# Nanobody designs against a RelE/ParE family toxin

The target is a type II toxin-antitoxin system RelE/ParE family toxin from a Poribacteria bacterium, possibly a single domain of it.

Target sequence: MAQARVVFYRERSGQVPIQKWLEDLPKQHRRKCQLAIENLQKVGHRLKHPHVHRLTDGIYELRTRFGTNQYRILYFWYGSTIAVLTHGIAKKSSAVPQNEVQRARRRKRDFEQNPSLHTQEIG

Starting nanobody, numbered sequentially along the chain: QVQLQESGGGVVGPGGSLRLACAFSGRGFSKYNMAWFRQTPGEERDFVAAIRPVNNITSYGDFVEGRFTITRDNAKNTVNLQMNFLKPEDTADYYCAAIDSRGFSSGREYWGQGTQVTVSS

Predicted starting complex, target first:
């Protein structure tokens, strides 16, 4: 089975950006994002356009929407089987802002230096 | 109901020391990730220090540069921040936070009211 293990990025402080972001979404919107995450877990690396898009330096965006609201969840792979979700974005334009991509790159670097410190298990 | 109360703030000269304390009331202190943050007016809170509920593993913001030490006492439900070699740049309101470290809660965070630290010549 080629499923992925999905974890959330945890900051050194103990805060979990994606978890807080999901909780701040309206219930129906949150459920759409959760379904996208579940699909990533089930399909793993085989999840392709239009559901994901590769950005730069191993950063990926997981894509979903509810009505006119377009959501992106930035993530990266650790090893062959772990997908690490850094944070979520409500997209206002056709592209993920470059500062958000850089934030994901910093979180990837921090995670790779100390995975256990930066891992939040989700289930 | 979790409540946090900071103390120990004050005015000190450059190079001085202060010891902040955070009193936790409520259930389950030993299971929370405890942290200190600081904030100047008009800015976002900056991470200062955290101490995990398991193995008391600590982490610090880069600006700390070895000058601060966070400790916890699960018997007294307290967290302390020993601050040495204080600089004017350390002037801020310091906040204690209790952060649920498990994935079952919705990222719940509890915050104290803050204690002011002022470092001035």
């Amino acid at each position: 089975m080629a499923q992925a293990r999905v974890v959330f990025y945890r900051e050194r402080s103990g805060q979990v950006p994606i978890q807080k972001w999901l909780e701040d979404l309206p219930k129906q919107h949150r459920r759409k994002c959760q379904l996208a995450i579940e699909n990533l877990q089930k399909v793993g690396h085989r999840l392709k356009h239009p559901h994901v898009h590769r950005l730069t330096d191993g950063i990926y965006e997981l894509r979903t929407r509810f009505g006119t609201n377009q959501y992106r969840i930035l993530y990266f792979w650790y090893g062959s089987t772990i997908a690490v979700l850094t944070h979520g974005i409500a997209k206002k334009s056709s592209a993920v802002p470059q500062n958000e991509v850089q934030r994901a790159r910093r979180r990837k670097r921090d995670f790779e230096q100390n995975p256990s410190l930066h891992t939040q298990e989700i289930g | 109901q979790v409540q946090l109360q900071e103390s120990g703030g004050g005015v000190v000269g450059p190079g001085g020391s202060l010891r902040l304390a955070c009193a936790f009331s409520g259930r389950g202190f030993s299971k929370y990730n405890m942290a200190w943050f600081r904030q100047t007016p008009g800015e976002e809170r900056d991470f200062v220090a955290a101490i995990r509920p398991v193995n008391n593993i600590t982490s610090y913001g880069d600006f700390v540069e070895g000058r601060f030490t966070i400790t916890r006492d699960n018997a007294k439900n307290t967290v302390n921040l020993q601050m040495n070699f204080l600089k004017p740049e350390d002037t801020a309101d310091y906040y204690c936070a209790a952060i649920d470290s498990r994935g079952f809660s919705s990222g719940r965070e509890y915050w104290g009211q803050g204690t002011q630290v002022t470092v001035s010549s």

All structures and binding effects described here were computed, and none was measured.

## 1. Arg52Phe

With Arg52Phe in the nanobody's CDR2, predicted binding was stronger. The arginine had hydrogen-bonded to the backbone of target Leu117 but sat near the like charge of target Arg10. Phenylalanine gave up that bond and lay against the target's Arg10, Ser13, Gly14 and Leu117, probably helping by replacing repulsion with close packing. Nanobody Asn33 also traded its hydrogen bond with target Ser13 for bonds with Gly14 and Gln120. This design became the parent sequence.

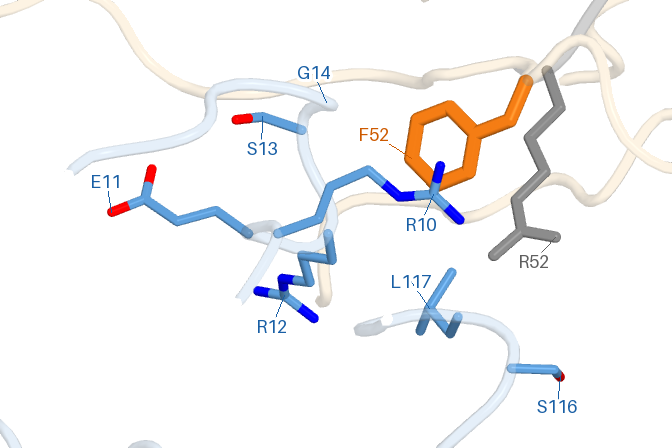
Arg52Phe near target Arg10, Ser13, Gly14 and Leu117, with the old side chain gray, the new one orange and target residues blue. Throughout, dashed lines are the polar contacts of just the one model drawn; the text counts only contacts that most of the models share.

## 2. Ala50Pro/Ser105Phe

Ala50Pro in CDR2 and Ser105Phe in CDR3 gave a design predicted to bind worse than the parent sequence. Proline still touched target Ser13, and phenylalanine added target Gln34 to the serine's contacts with Leu22 and Arg30. However, nanobody Phe52 lost target Ser13, and nanobody Ser59 lost target Arg12. Proline may have disturbed CDR2, though neither edit was tested alone.

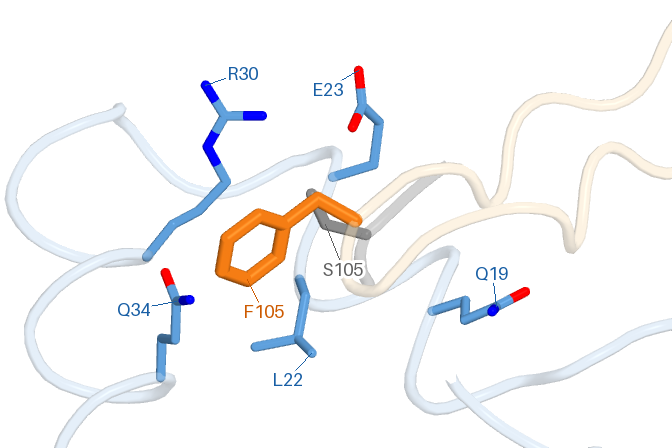
Ser105Phe beside target Leu22, Arg30 and Gln34.

## 3. Gly107Tyr

Gly107Tyr, in CDR3, was predicted to bind better. Glycine had only grazed target Gln19 and Lys20, whereas tyrosine rested against both, touched Val16 and hydrogen-bonded to the Val16 backbone. Filling this space apparently outweighed losses elsewhere, including a salt bridge between nanobody Arg108 and target Glu23. The edit was carried forward.

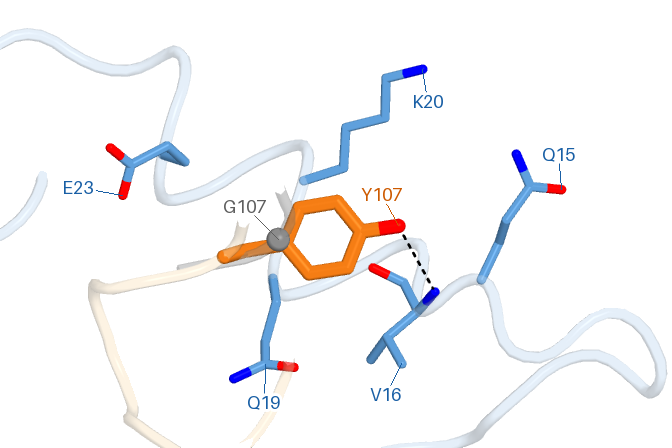
Gly107Tyr with target Val16, Gln19 and Lys20.

## 4. Pro53Ala

Pro53Ala left predicted binding essentially unchanged. Neither residue at this CDR2 position made lasting contact with the target. Nanobody Asn33 lost target Gly14 and Gln120, while the nanobody's Arg108 regained its salt bridge, shifts that may have offset each other. The parent sequence was kept.

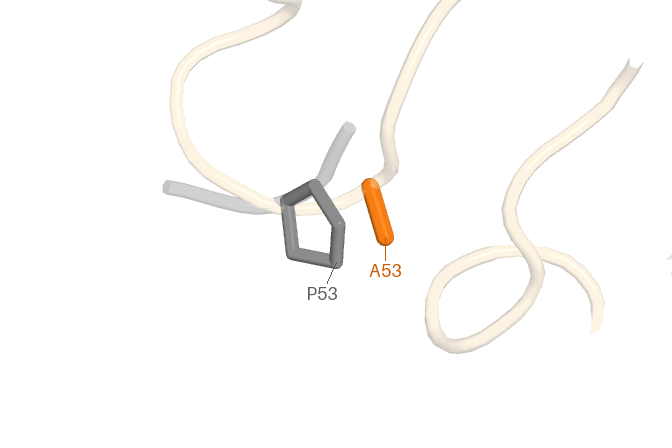
Pro53Ala, with no target residue close enough to draw.

## 5. Ser101Pro

The CDR3 edit Ser101Pro made no appreciable difference to predicted binding and was not adopted. Proline kept the serine's backbone hydrogen bond to target Gln19 and its contact with Gln120. The backbone bond to Gln120 disappeared, consistent with proline's lack of an amide hydrogen, but seemed dispensable.

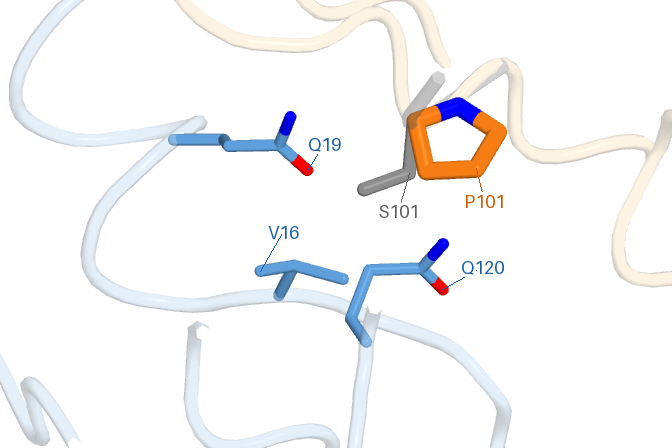
Ser101Pro near target Val16, Gln19 and Gln120.

## 6. Tyr107Phe

After Tyr107Phe, predicted binding was weaker, so tyrosine stayed. The ring still met target Gln19 and Lys20 and now touched Glu23, but lost both its contact and its hydrogen bond with Val16. Nanobody Ser101 also lost its bond to target Gln19. Since only a hydroxyl had been removed, that group probably anchored the ring and helped position CDR3.

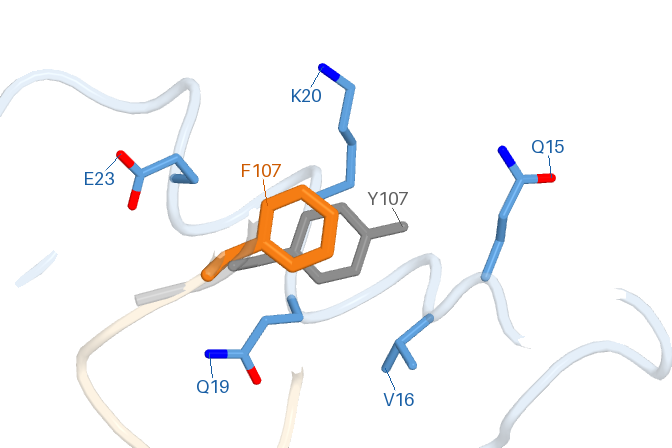
Tyr107Phe among target Val16, Gln19, Lys20 and Glu23.

## 7. Ser106Lys/Tyr107Ile

The CDR3 pair Ser106Lys/Tyr107Ile was predicted to bind far worse and was dropped. Lysine lay against target Glu23, which serine had only brushed, but formed no salt bridge. Isoleucine, like phenylalanine before it, touched target Gln19, Lys20 and Glu23 without holding Val16. Losing that anchor plausibly contributed, but the contacts did not explain the larger penalty, and the lysine's share was unknown.

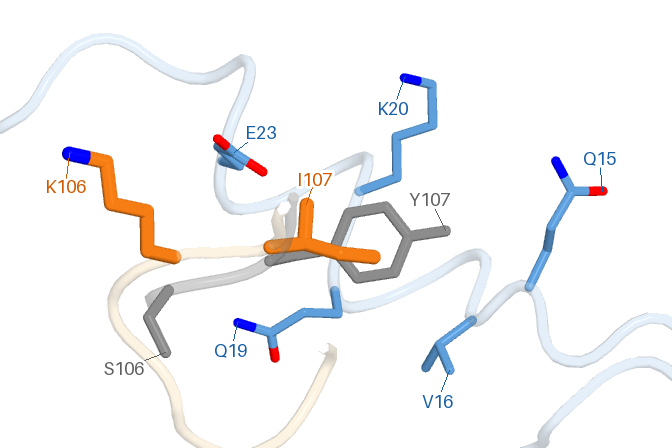
Tyr107Ile and Ser106Lys near target Val16, Gln19, Lys20 and Glu23.

## 8. Asp100Leu

For Asp100Leu in CDR3, predicted binding stayed about level. Neither side chain engaged the target consistently, which may be why removing a charge mattered little. Nanobody Gly103 gained a backbone hydrogen bond with target Ile122, while nanobody Ile57 lost target Ser116 and Leu117. The parent sequence stood.

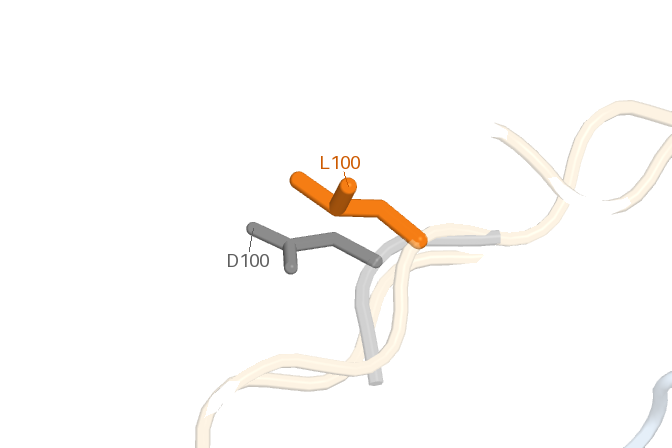
Asp100Leu, with no target residue near enough to show.

## 9. Ser105Thr/Ser106Gly

Ser105Thr/Ser106Gly, both in CDR3, made predicted binding stronger. Threonine only skimmed target Glu23 and Arg30, as serine had. At position 106, a glancing contact with target Glu23 became a hydrogen bond from the nanobody's backbone. Glycine's flexibility may have let the loop turn toward the glutamate, although neither edit was isolated. Both entered the parent sequence.

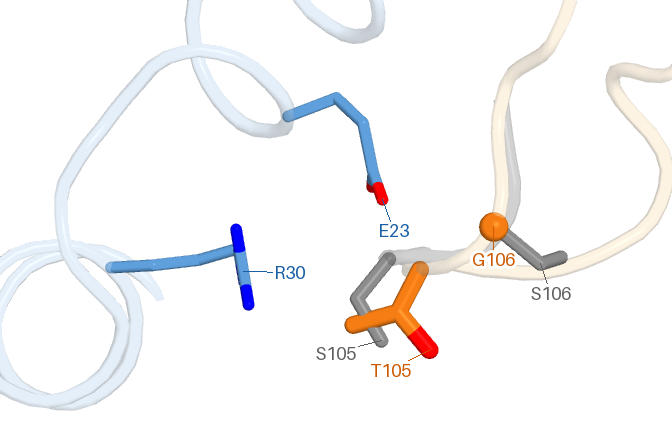
Ser105Thr and Ser106Gly beside target Glu23 and Arg30.

## 10. Ser101Pro

Ser101Pro, repeated on the updated parent sequence, was predicted to bind about equally well and was set aside. Proline still touched target Gln120 but made none of the serine's hydrogen bonds to Gln19 or Gln120. A new hydrogen bond from nanobody Thr105 and a salt bridge from Arg108, both to target Glu23, may have compensated.

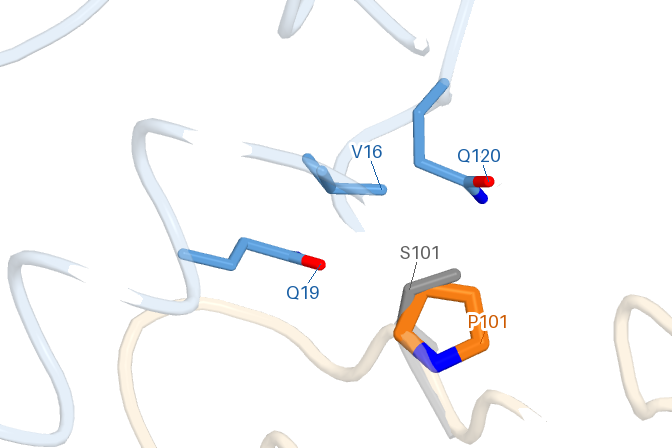
Ser101Pro with target Val16, Gln19 and Gln120.

## 11. Ala50Trp/Ile99Ser

With Ala50Trp in CDR2 and Ile99Ser in CDR3, predicted binding was far weaker, and both were discarded. The complex could not be modelled reliably, leaving no new contacts to interpret. Alanine had sat against target Ser13, and isoleucine against Gly14 and Gln15. Tryptophan could have crowded this target loop, serine could have left it unsupported, or both.

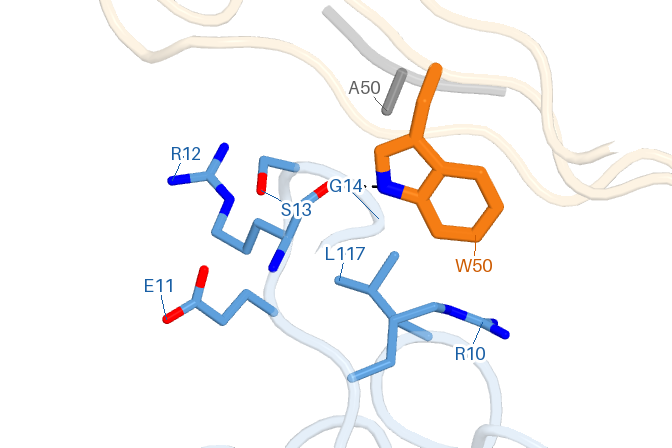
Ala50Trp at the target loop from Arg10 to Gly14, with target Leu117 nearby.

## 12. Arg102Trp

Arg102Trp in CDR3 had little effect on predicted binding and was not retained. Both residues made a backbone-to-backbone hydrogen bond with the target's terminal Gly123. Tryptophan also leaned on that glycine, while nanobody Ser101 lost its backbone bond to target Gln120. The main chain seemed to matter more here than the side chain.

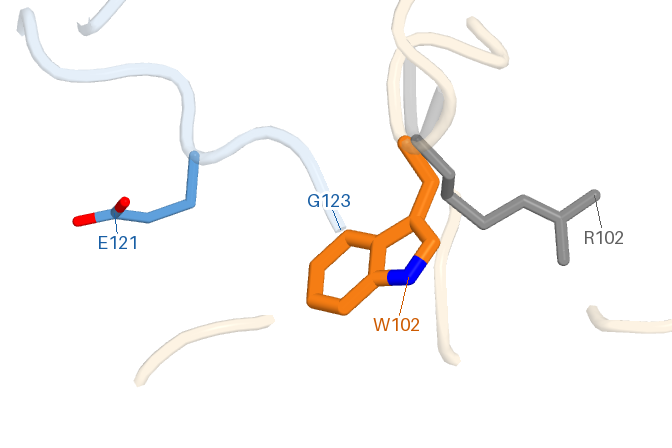
Arg102Trp near target Glu121 and Gly123.

## 13. Ala50Val

The design carrying Ala50Val was predicted to bind worse. Valine touched target Ser13 as alanine had, but the nanobody's Asn33, Phe52 and Ile57 lost packing against target Gly14, Ser13 and Leu117, respectively. Even this modest added bulk apparently held the target away from the surrounding residues. Alanine remained.

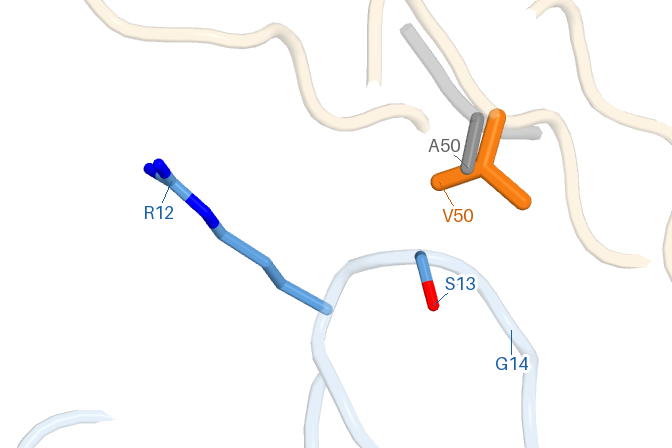
Ala50Val beside target Arg12, Ser13 and Gly14.

## 14. Glu109Asp

Predicted binding was weaker with the CDR3 edit Glu109Asp, which was rejected. Glutamate had lain along target Gln15 and hydrogen-bonded to it, whereas aspartate scarcely reached it. Nanobody Tyr107 also lost its bond to target Val16. With charge conserved, the shorter reach was the likely cause.

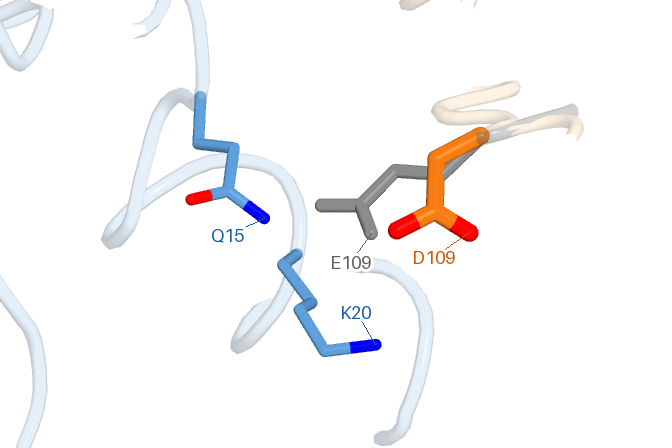
Glu109Asp near target Gln15 and Lys20.

## 15. Ala50Glu

Ala50Glu was predicted to bind far worse, and the parent sequence was kept. No trustworthy binding arrangement emerged. Glutamate would put both bulk and charge where alanine had fitted against target Ser13, and burying an unpaired charge is costly. Together with the valine result, this suggested a site with very little room.

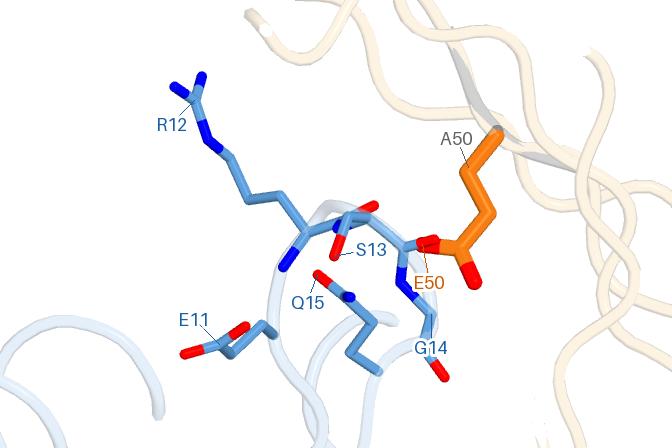
Ala50Glu laid onto the parent sequence's pose, beside target residues Glu11 to Gln15.

## 16. Pro53Ala/Asp100Leu

Combining Pro53Ala/Asp100Leu left predicted binding about the same, as each edit had separately. Neither position held a steady target contact before or after. Nanobody Asn33 again lost target Gly14 and Gln120, while nanobody Gly103 gained its backbone bond with target Ile122. The pair was not carried forward.

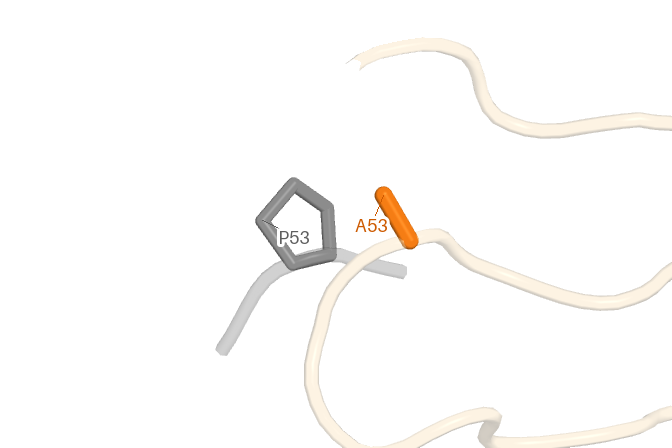
Pro53Ala, with no target residue within drawing range.

## The resulting nanobody

The best was design 9, carrying Arg52Phe/Ser105Thr/Ser106Gly/Gly107Tyr. It was predicted to bind far better than the starting nanobody, and its interface was modelled with confidence.

Final sequence: QVQLQESGGGVVGPGGSLRLACAFSGRGFSKYNMAWFRQTPGEERDFVAAIFPVNNITSYGDFVEGRFTITRDNAKNTVNLQMNFLKPEDTADYYCAAIDSRGFTGYREYWGQGTQVTVSS

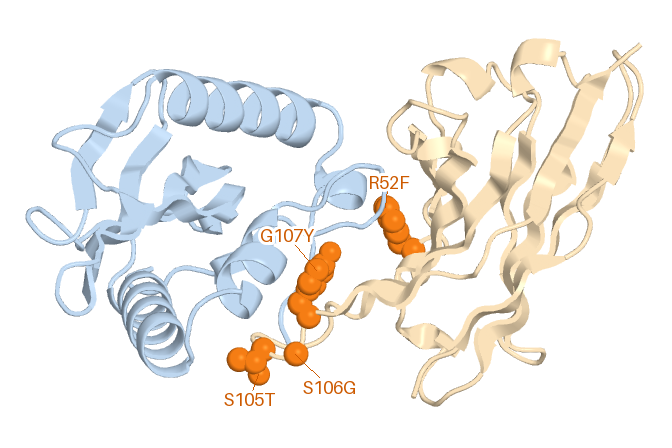
The whole final complex, with the target pale blue, the nanobody pale orange and side chains that differ from the start as orange spheres.

## What the predictions favor for this target

At the target loop from Arg10 to Gln15, the predictions favored a close fit: a small alanine at nanobody position 50, an uncharged aromatic phenylalanine at 52, and glutamate at 109, long enough to reach target Gln15. The nanobody's Phe37, Phe47, Asn33 and Ile99 also lined this loop, while its Ser59, Tyr60 and Asp62 held target Arg12 through hydrogen bonds and a salt bridge. None of these supporting residues was edited alone.

Around the target helix bearing Gln19 and Glu23, the predictions favored tyrosine at nanobody position 107, with its hydroxyl available to the backbone of target Val16. Threonine at 105 and glycine at 106 were favored as a pair. Nanobody Phe104, never edited, sat against the largely hydrophobic patch of target Phe8, Leu22, Gln34 and Ile37. Nanobody positions 53, 100, 101 and 102 tolerated the replacements tried, without predicted gain.

The predictions argued against larger or charged side chains at nanobody position 50, a positive charge at 52 beside target Arg10, removing the hydroxyl at 107, and shortening the side chain at 109.